Target, a bacterial type II toxin-antitoxin system toxin of the RelE/ParE family (possibly one domain of it): MKFIETKHLLGQIHSLNERFPKIDHDWQDFEETFSVQLGISLGEGVYKFRCKNSSIPTGKSGGFRIIVKVFENKVLPLMIYSKTDISNVSKVQIITALKKVLEEL

Starting binder, a 123-residue nanobody (VHH): QVQLQESGGGLVQAGGSLRLSCAASGQTSGIIVMGWFRQAPGKEREFVALIFIDDGSTYYADSVQGRFTISRDNAETTVYLQMNSLKPEDTAVYYCAAYGLSDDSGLILDVYWGQGTQVTVSS

In silico complex, binder last:
């Protein structure tokens, strides 16, 4: 599976880096170990994943969540966030993220 | 490279309908998403609708949900925007957009724009 790079996702990672300095490594590990079977389907080829947060102590809550659109052999990342920032992601938020990803290209 | 040609714009009375078309040509095999944006005078360009080429998934702006329908021709890389129940606030230049992956990298998403087609809705 090949990941599509977007300015929107890179901006989110940059913003989170201010609080979570190891996020670039955590993102790289997520890409390298990606499997659709590890995700929870949200419908229409959209999946939610857990991603470890190496910047917080072991056993603490606050891991990352990643929302992606999957098609053929490509992955379009839509969102990355800390669960402490957003507890639940709505369909409206996912659609908004998709619009931002496409508008900022 | 990809070239986009819009058609179907024009003048229509409120409550009327128009169908926009956008034909993509050139290196179209890398296109993964096509869609429509619009820009009214003095406003920022706004998202209208998009369609994913592989599975046909569609997404709409709230302001057009239920009135506009995006679709595609399976035989060619052509998308349509059926606009029903048109309102004066739908008046804008409508732009077709195509999002494609470069054959060389496979990792960078490029965007291609059409020249735009004017839609004017009179009260």

The site spanned a helical stretch of the target (I95, L98, K99, L102, E103), strand residues (K69, F71, K74, L76) and loop residues (K2, I4, E5, E44, L105). The starting nanobody met it with all three CDRs and with framework residues F37 and F47. Residues are numbered sequentially along each chain, not by an antibody scheme.

Every structure and binding outcome here was computed, and none was measured. Each mutant was made from the best design so far, called the baseline, and compared with it.

## Mutant 1: V111A

Binder V111, in CDR3, only grazed target L105. With alanine there, predicted affinity was essentially unchanged, and the baseline stayed. A111 rested against L105, so a methyl group seemed to be enough at this edge of the interface.

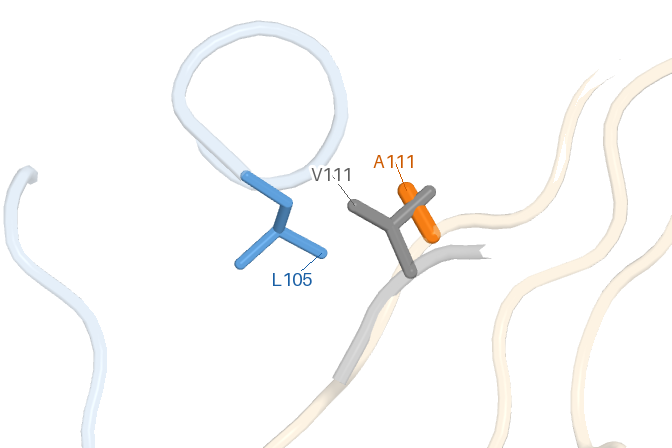
V111A beside target L105, with the old side chain in gray, the new one in orange and target residues in blue. Dashes in these pictures mark polar contacts in a single prediction; only those that persist from model to model count as bonds in the text.

## Mutant 2: F52E

Binder F52, in CDR2, lay against target K69, F71, L76 and L98. Replacing it with glutamate brought a large predicted loss, and the substitution was dropped. The complex could not be modelled reliably. Although glutamate could in principle pair with K69, it probably cost too much to trade the ring for a charge among mostly hydrophobic neighbors.

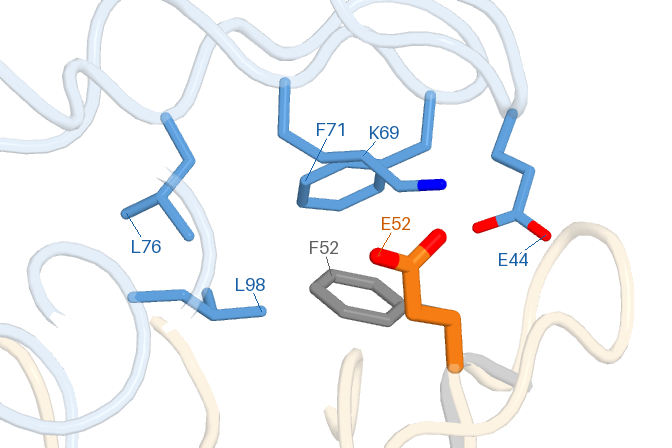
F52E overlaid on the baseline pose, with target E44, K69, F71, L76 and L98.

## Mutant 3: F52Y and I108T

This mutant added a hydroxyl to binder F52, the ring contacting target K69, F71, L76 and L98, and put threonine at CDR3 I108, which brushed target E5. Predicted affinity was far lower, and neither substitution was kept. No dependable binding mode emerged. A hydroxyl buried without a partner was a plausible cause, but this pair alone could not separate the two changes.

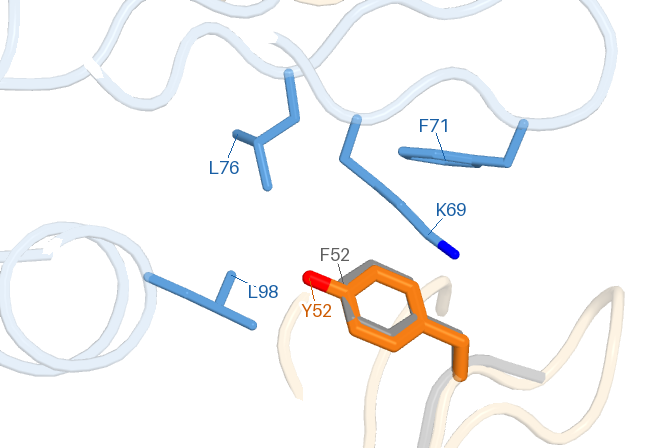
F52Y overlaid on the baseline pose, with target K69, F71, L76 and L98.

## Mutant 4: V33I

In CDR1, binder V33 made marginal contact with target L102. Isoleucine gave a predicted gain, and this mutant became the baseline. I33 still only skimmed L102, while binder L50 lost its contact with L102 and binder L109 lost target I4. The contacts did not explain the gain, though the extra carbon may have filled space near the hydrophobic patch or steadied the loop.

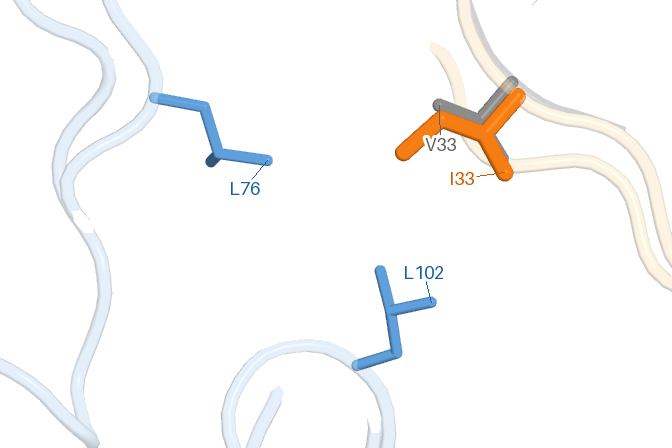
V33I with target L76 and L102.

## Mutant 5: L50R and Y99F

Binder L50, in CDR2, sat against target L98, and Y99, in CDR3, covered target L102 and L105. Changing them to arginine and phenylalanine produced a large predicted loss, so the V33I baseline stood. The mutant's placement on the target was uncertain. A long, charged side chain facing L98 looked more disruptive than a missing hydroxyl, although neither was tested alone here.

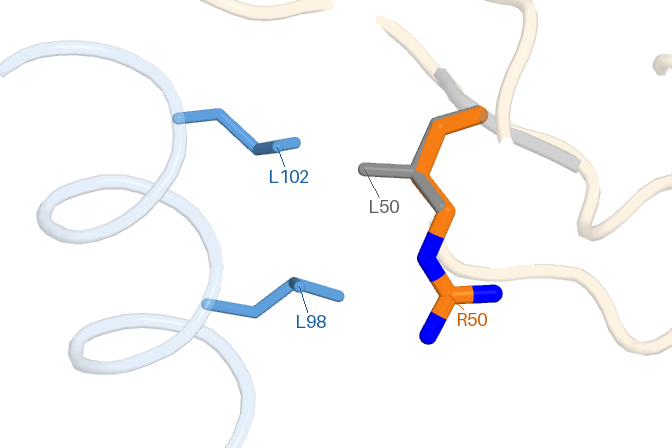
L50R overlaid on the baseline pose, with target L98 and L102.

## Mutant 6: D54Y and L101K

Binder D54, in CDR2, touched target F71 and E72 and hydrogen-bonded to the E72 backbone. L101, in CDR3, lay against target I4 and K74. With tyrosine and lysine in their places, predicted affinity fell steeply and the pair was discarded. There was no trustworthy complex to inspect. Tyrosine may have crowded the target loop, or lysine may have been repelled by K74 while covering I4 poorly.

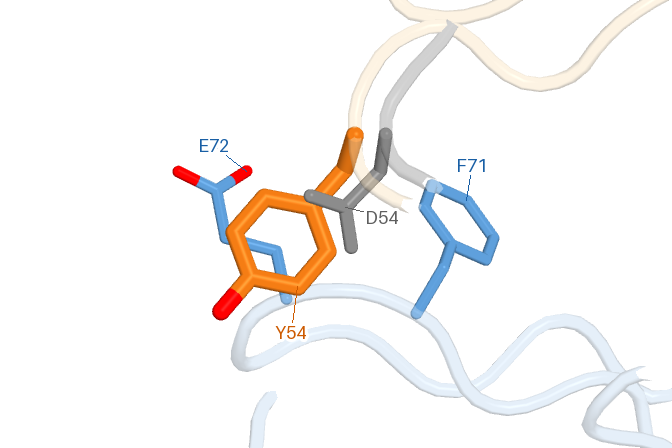
D54Y with target F71 and E72.

## Mutant 7: L101Y

Here binder L101, the neighbor of target I4 and K74, was changed alone to tyrosine. The result was a predicted loss, and leucine was retained. Y101 reached the same target residues, and binder L109 regained I4, so no missing contact accounted for the loss. A compact aliphatic side chain probably fitted this spot better than a larger, more polar one.

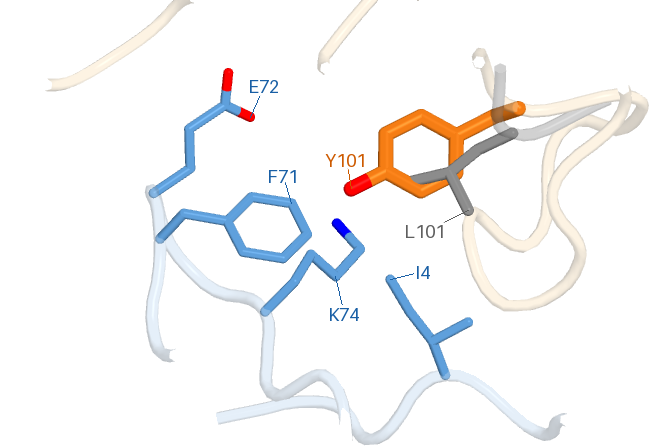
L101Y with target I4, F71, E72 and K74.

## Mutant 8: I33R and D54N

Arginine replaced binder I33, at the fringe of target L102, and asparagine replaced D54, which contacted target F71 and E72 and bonded to the E72 backbone. Predicted affinity dropped sharply, leaving the baseline as it was. The prediction did not settle on a credible pose. Asparagine is close to aspartate in shape, so a bulky charge near L102 was the likelier culprit, though it was not isolated.

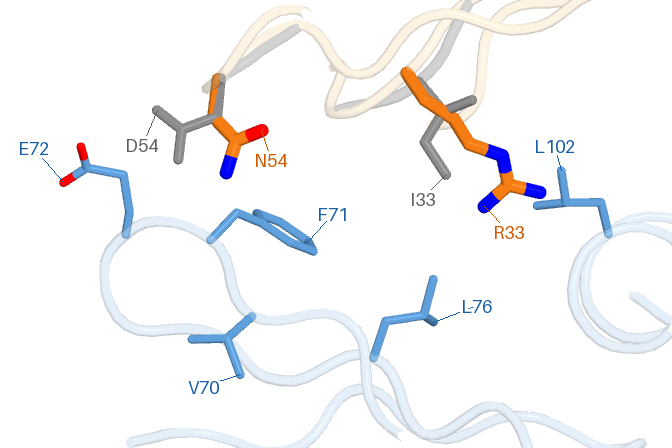
I33R and D54N overlaid on the baseline pose, with target V70, F71, E72, L76 and L102.

## Mutant 9: Y99L

Binder Y99 spanned target L102 and L105. Leucine in its place caused a large predicted loss and was not carried forward. No reliable docked structure was obtained. Since leucine is also hydrophobic, the position seemed to need the reach and flat face of an aromatic ring to cover the target leucines.

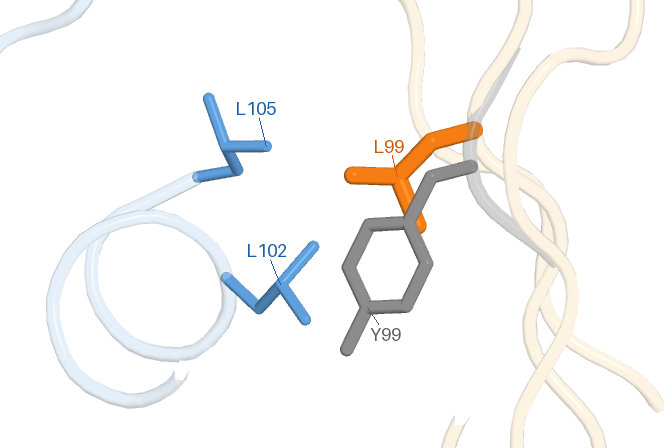
Y99L with target L102 and L105.

## Mutant 10: D55W and L109F

Binder D55, in CDR2, formed a salt bridge with target K69, and L109, in CDR3, leaned on target L105. Tryptophan and phenylalanine at these positions left predicted affinity much lower, and both were dropped. The modelled complex was too uncertain to read. Tryptophan could not supply the charge that paired with K69, and either ring might have been too bulky, so the cause remained open.

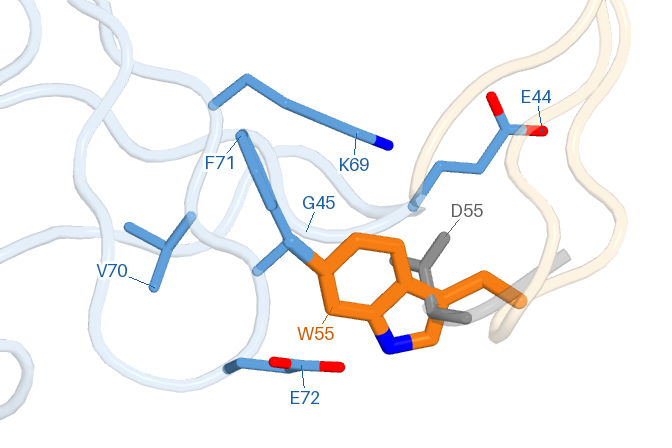
D55W with nearby target residues, including E44, K69, F71 and E72.

## Mutant 11: L50M and F52E

Methionine replaced binder L50, next to target L98, and glutamate again replaced F52, amid target K69, F71, L76 and L98. A large predicted loss followed, and the baseline did not change. The mutant had no convincing pose. F52E alone had done the same in mutant 2, so this result said little about methionine except that it did not compensate.

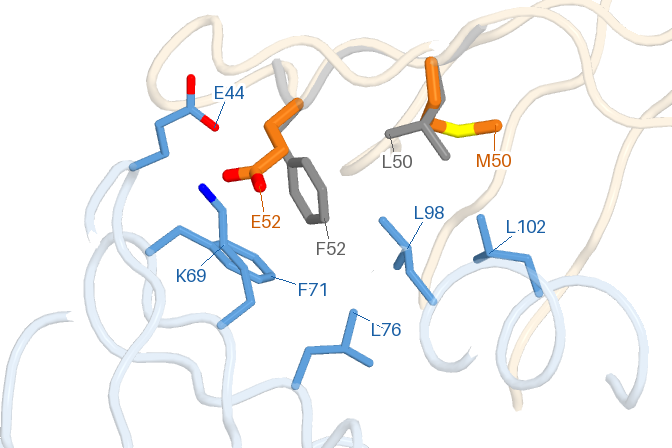
F52E and L50M overlaid on the baseline pose, with target residues including K69, F71, L76, L98 and L102.

## Mutant 12: D54A and I108T

Alanine replaced binder D54, which touched target F71 and E72 and bonded to the E72 backbone. Threonine replaced I108, which had no persistent target contact in this baseline. Predicted affinity was higher, and both substitutions entered the new baseline.

A54 touched E72 but gave up F71 and the hydrogen bond. T108 brushed target E5, and binder L109 recovered target I4. Removing an acid beside E72 may have eased repulsion, or threonine may have suited the polar edge near E5, and the credit could not be divided. That I108T was tolerated here pointed to F52Y as the problem in mutant 3.

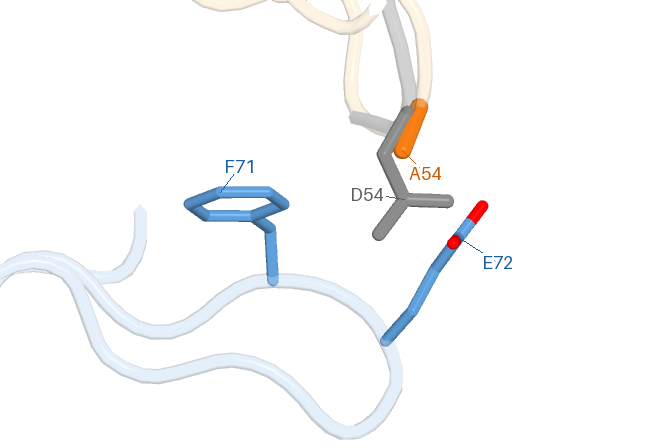
D54A with target F71 and E72.

## Mutant 13: Y99F and V111A

Binder Y99, over target L102 and L105, became phenylalanine, and V111, in light contact with L105, became alanine. Together they gave a predicted gain and were carried forward.

F99 covered the same leucines, and A111 grazed L105. Elsewhere, binder F47 picked up target I95 and binder L50 regained L102, suggesting a closer fit along the helix. V111A alone had been neutral on an earlier baseline, which hinted at a role for Y99F without establishing one. The result also made L50R the likely cause of the loss in mutant 5.

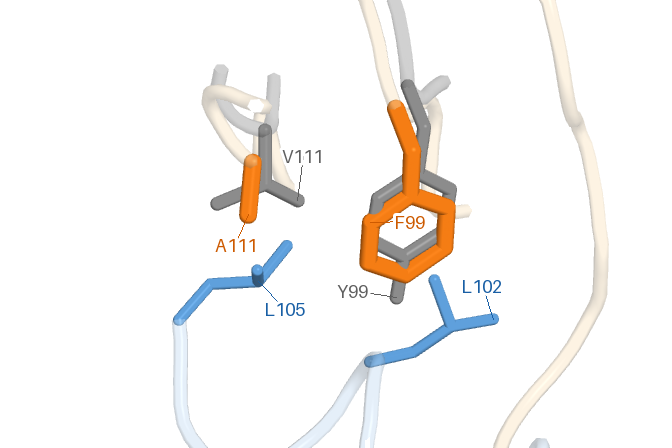
Y99F and V111A with target L102 and L105.

## Mutant 14: G30S and F99Y

Serine replaced binder G30, a CDR1 residue with no lasting target contact, and F99, against target L102 and L105, reverted to tyrosine. Predicted affinity stayed about level, so the baseline kept G30 and F99.

S30 made no stable contact, and Y99 met the same leucines. Binder F47 lost target I95, L50 lost L102, and Y59 lost a hydrogen bond to the target E44 backbone, all without a clear cost. Unless serine masked a difference, either ring served at position 99, which weakened the case for crediting Y99F alone in mutant 13.

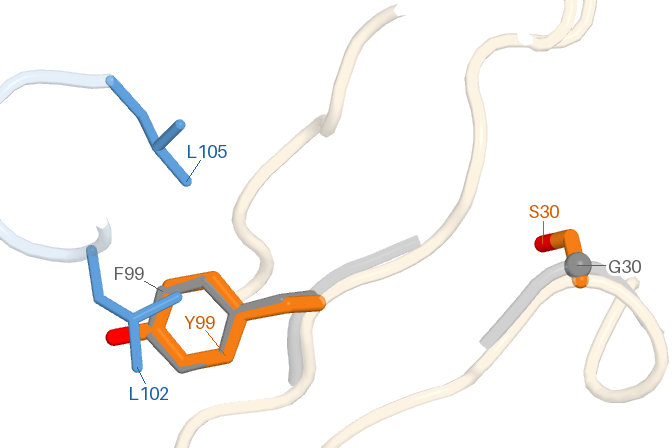
F99Y and G30S, with target L102 and L105 drawn.

## Mutant 15: F52P and L109I

Proline replaced binder F52, in contact with target K69, F71, L76 and L98, and isoleucine replaced L109, which bridged target I4 and L105. The predicted loss was large, and neither was adopted. The binding geometry could not be assigned with confidence. Proline removed the ring and may have distorted CDR2, which could have been enough, so the effect of L109I remained unknown.

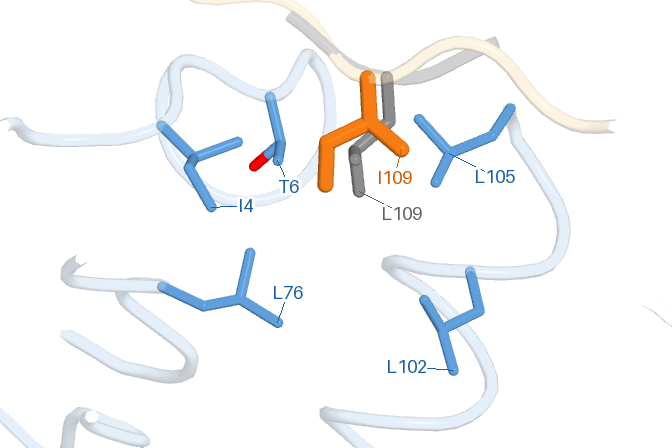
L109I with target I4, T6, L76, L102 and L105.

## Mutant 16: S105P

Binder S105, in CDR3, had no regular contact with the target. Proline made no clear difference to predicted affinity, and serine stayed. P105 also remained clear of the target, although binder L107 gained contacts with target I4 and K74. The loop apparently tolerated a more rigid backbone here, and the added contacts brought no evident benefit.

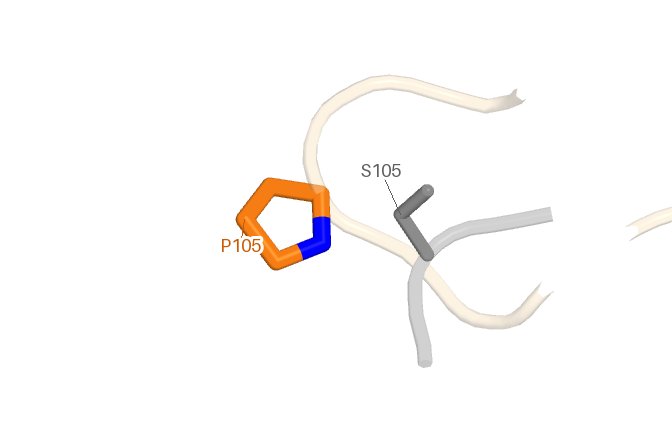
S105P, with no target residue close enough to be drawn.

## Mutant 17: T108E and L109D

Binder T108 lightly touched target I4 and E5, while L109 lay against target I4 and L105. Making both acidic lowered predicted affinity drastically, and the baseline was kept. No well-defined complex was predicted. Aspartate would have put a charge against hydrophobic side chains, and glutamate may have been repelled by E5. Either or both could have been responsible.

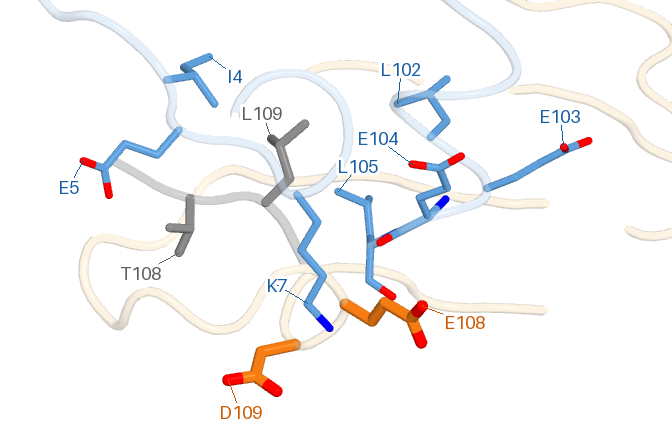
L109D and T108E overlaid on the baseline pose, with target residues including I4, E5, L102 and L105.

## Mutant 18: I32V and G106R

In CDR1, binder I32 rested on target F71, and in CDR3, G106 had no consistent target contact. Valine and arginine at these positions yielded a predicted gain, and the mutant became the baseline.

V32 kept the F71 contact, R106 came just within reach of target E5, and binder L107 gained target I4 and K74. Arginine may have been attracted to E5, though no salt bridge was seen, or valine may have fitted F71 better. The same L107 contacts had appeared without a gain in mutant 16, so they were not a sufficient explanation.

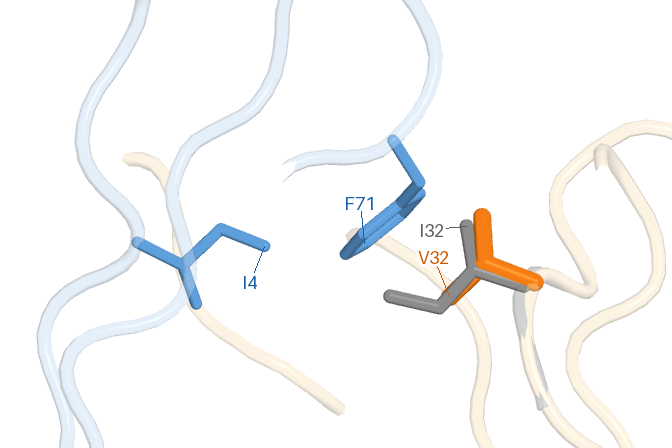
I32V with target I4 and F71.

## The resulting design

Mutant 18 was the best design overall, carrying I32V, V33I, D54A, Y99F, G106R, I108T and V111A. Its predicted affinity was far higher than that of the starting nanobody, and its interface was modelled with confidence.

Final sequence: QVQLQESGGGLVQAGGSLRLSCAASGQTSGIVIMGWFRQAPGKEREFVALIFIADGSTYYADSVQGRFTISRDNAETTVYLQMNSLKPEDTAVYYCAAFGLSDDSRLTLDAYWGQGTQVTVSS

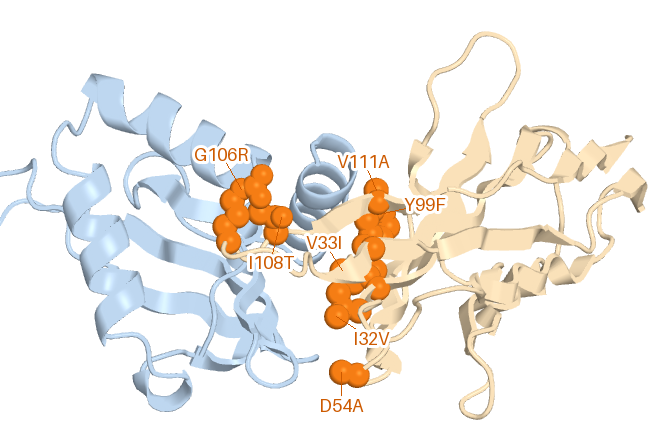
The whole final complex, with the target in pale blue, the binder in pale orange and the side chains that differ from the start as orange spheres.

## What the target wanted from a binder

The predictions favored hydrophobic cover for the target's strands and helix. Binder F52, against target K69, F71, L76 and L98, appeared central, since every mutant that replaced it had a large predicted loss. Position 99 needed an aromatic ring over target L102 and L105, with phenylalanine or tyrosine serving and leucine falling short. Around these rings, the favored design kept leucines at binder 50 (target L98, L102), 101 (I4, K74) and 109 (I4, L105), with V32 on target F71, I33 on L102, and F47 on I95 and K99.

Polar contacts bordered this core. Target K69 formed a salt bridge with binder D55 and hydrogen bonds with S57 and Y59. Y59 also bonded to the target E44 backbone, and the L107 backbone paired with that of target E5. None of these bonds was tested in isolation.

The predicted gains came from conservative changes near the core and from changes at the rim. Alanine facing target E72, and threonine and arginine near E5, were all favored, though each arrived with a second substitution. The predictions argued against replacing F52, losing the ring at 99 or enlarging L101 to tyrosine. Mutants that put a charge at hydrophobic binder positions 33, 50, 52, 101 or 109, or a bulky ring at 54, 55 or 109, all had much lower predicted affinity, although only F52E among these was tested alone.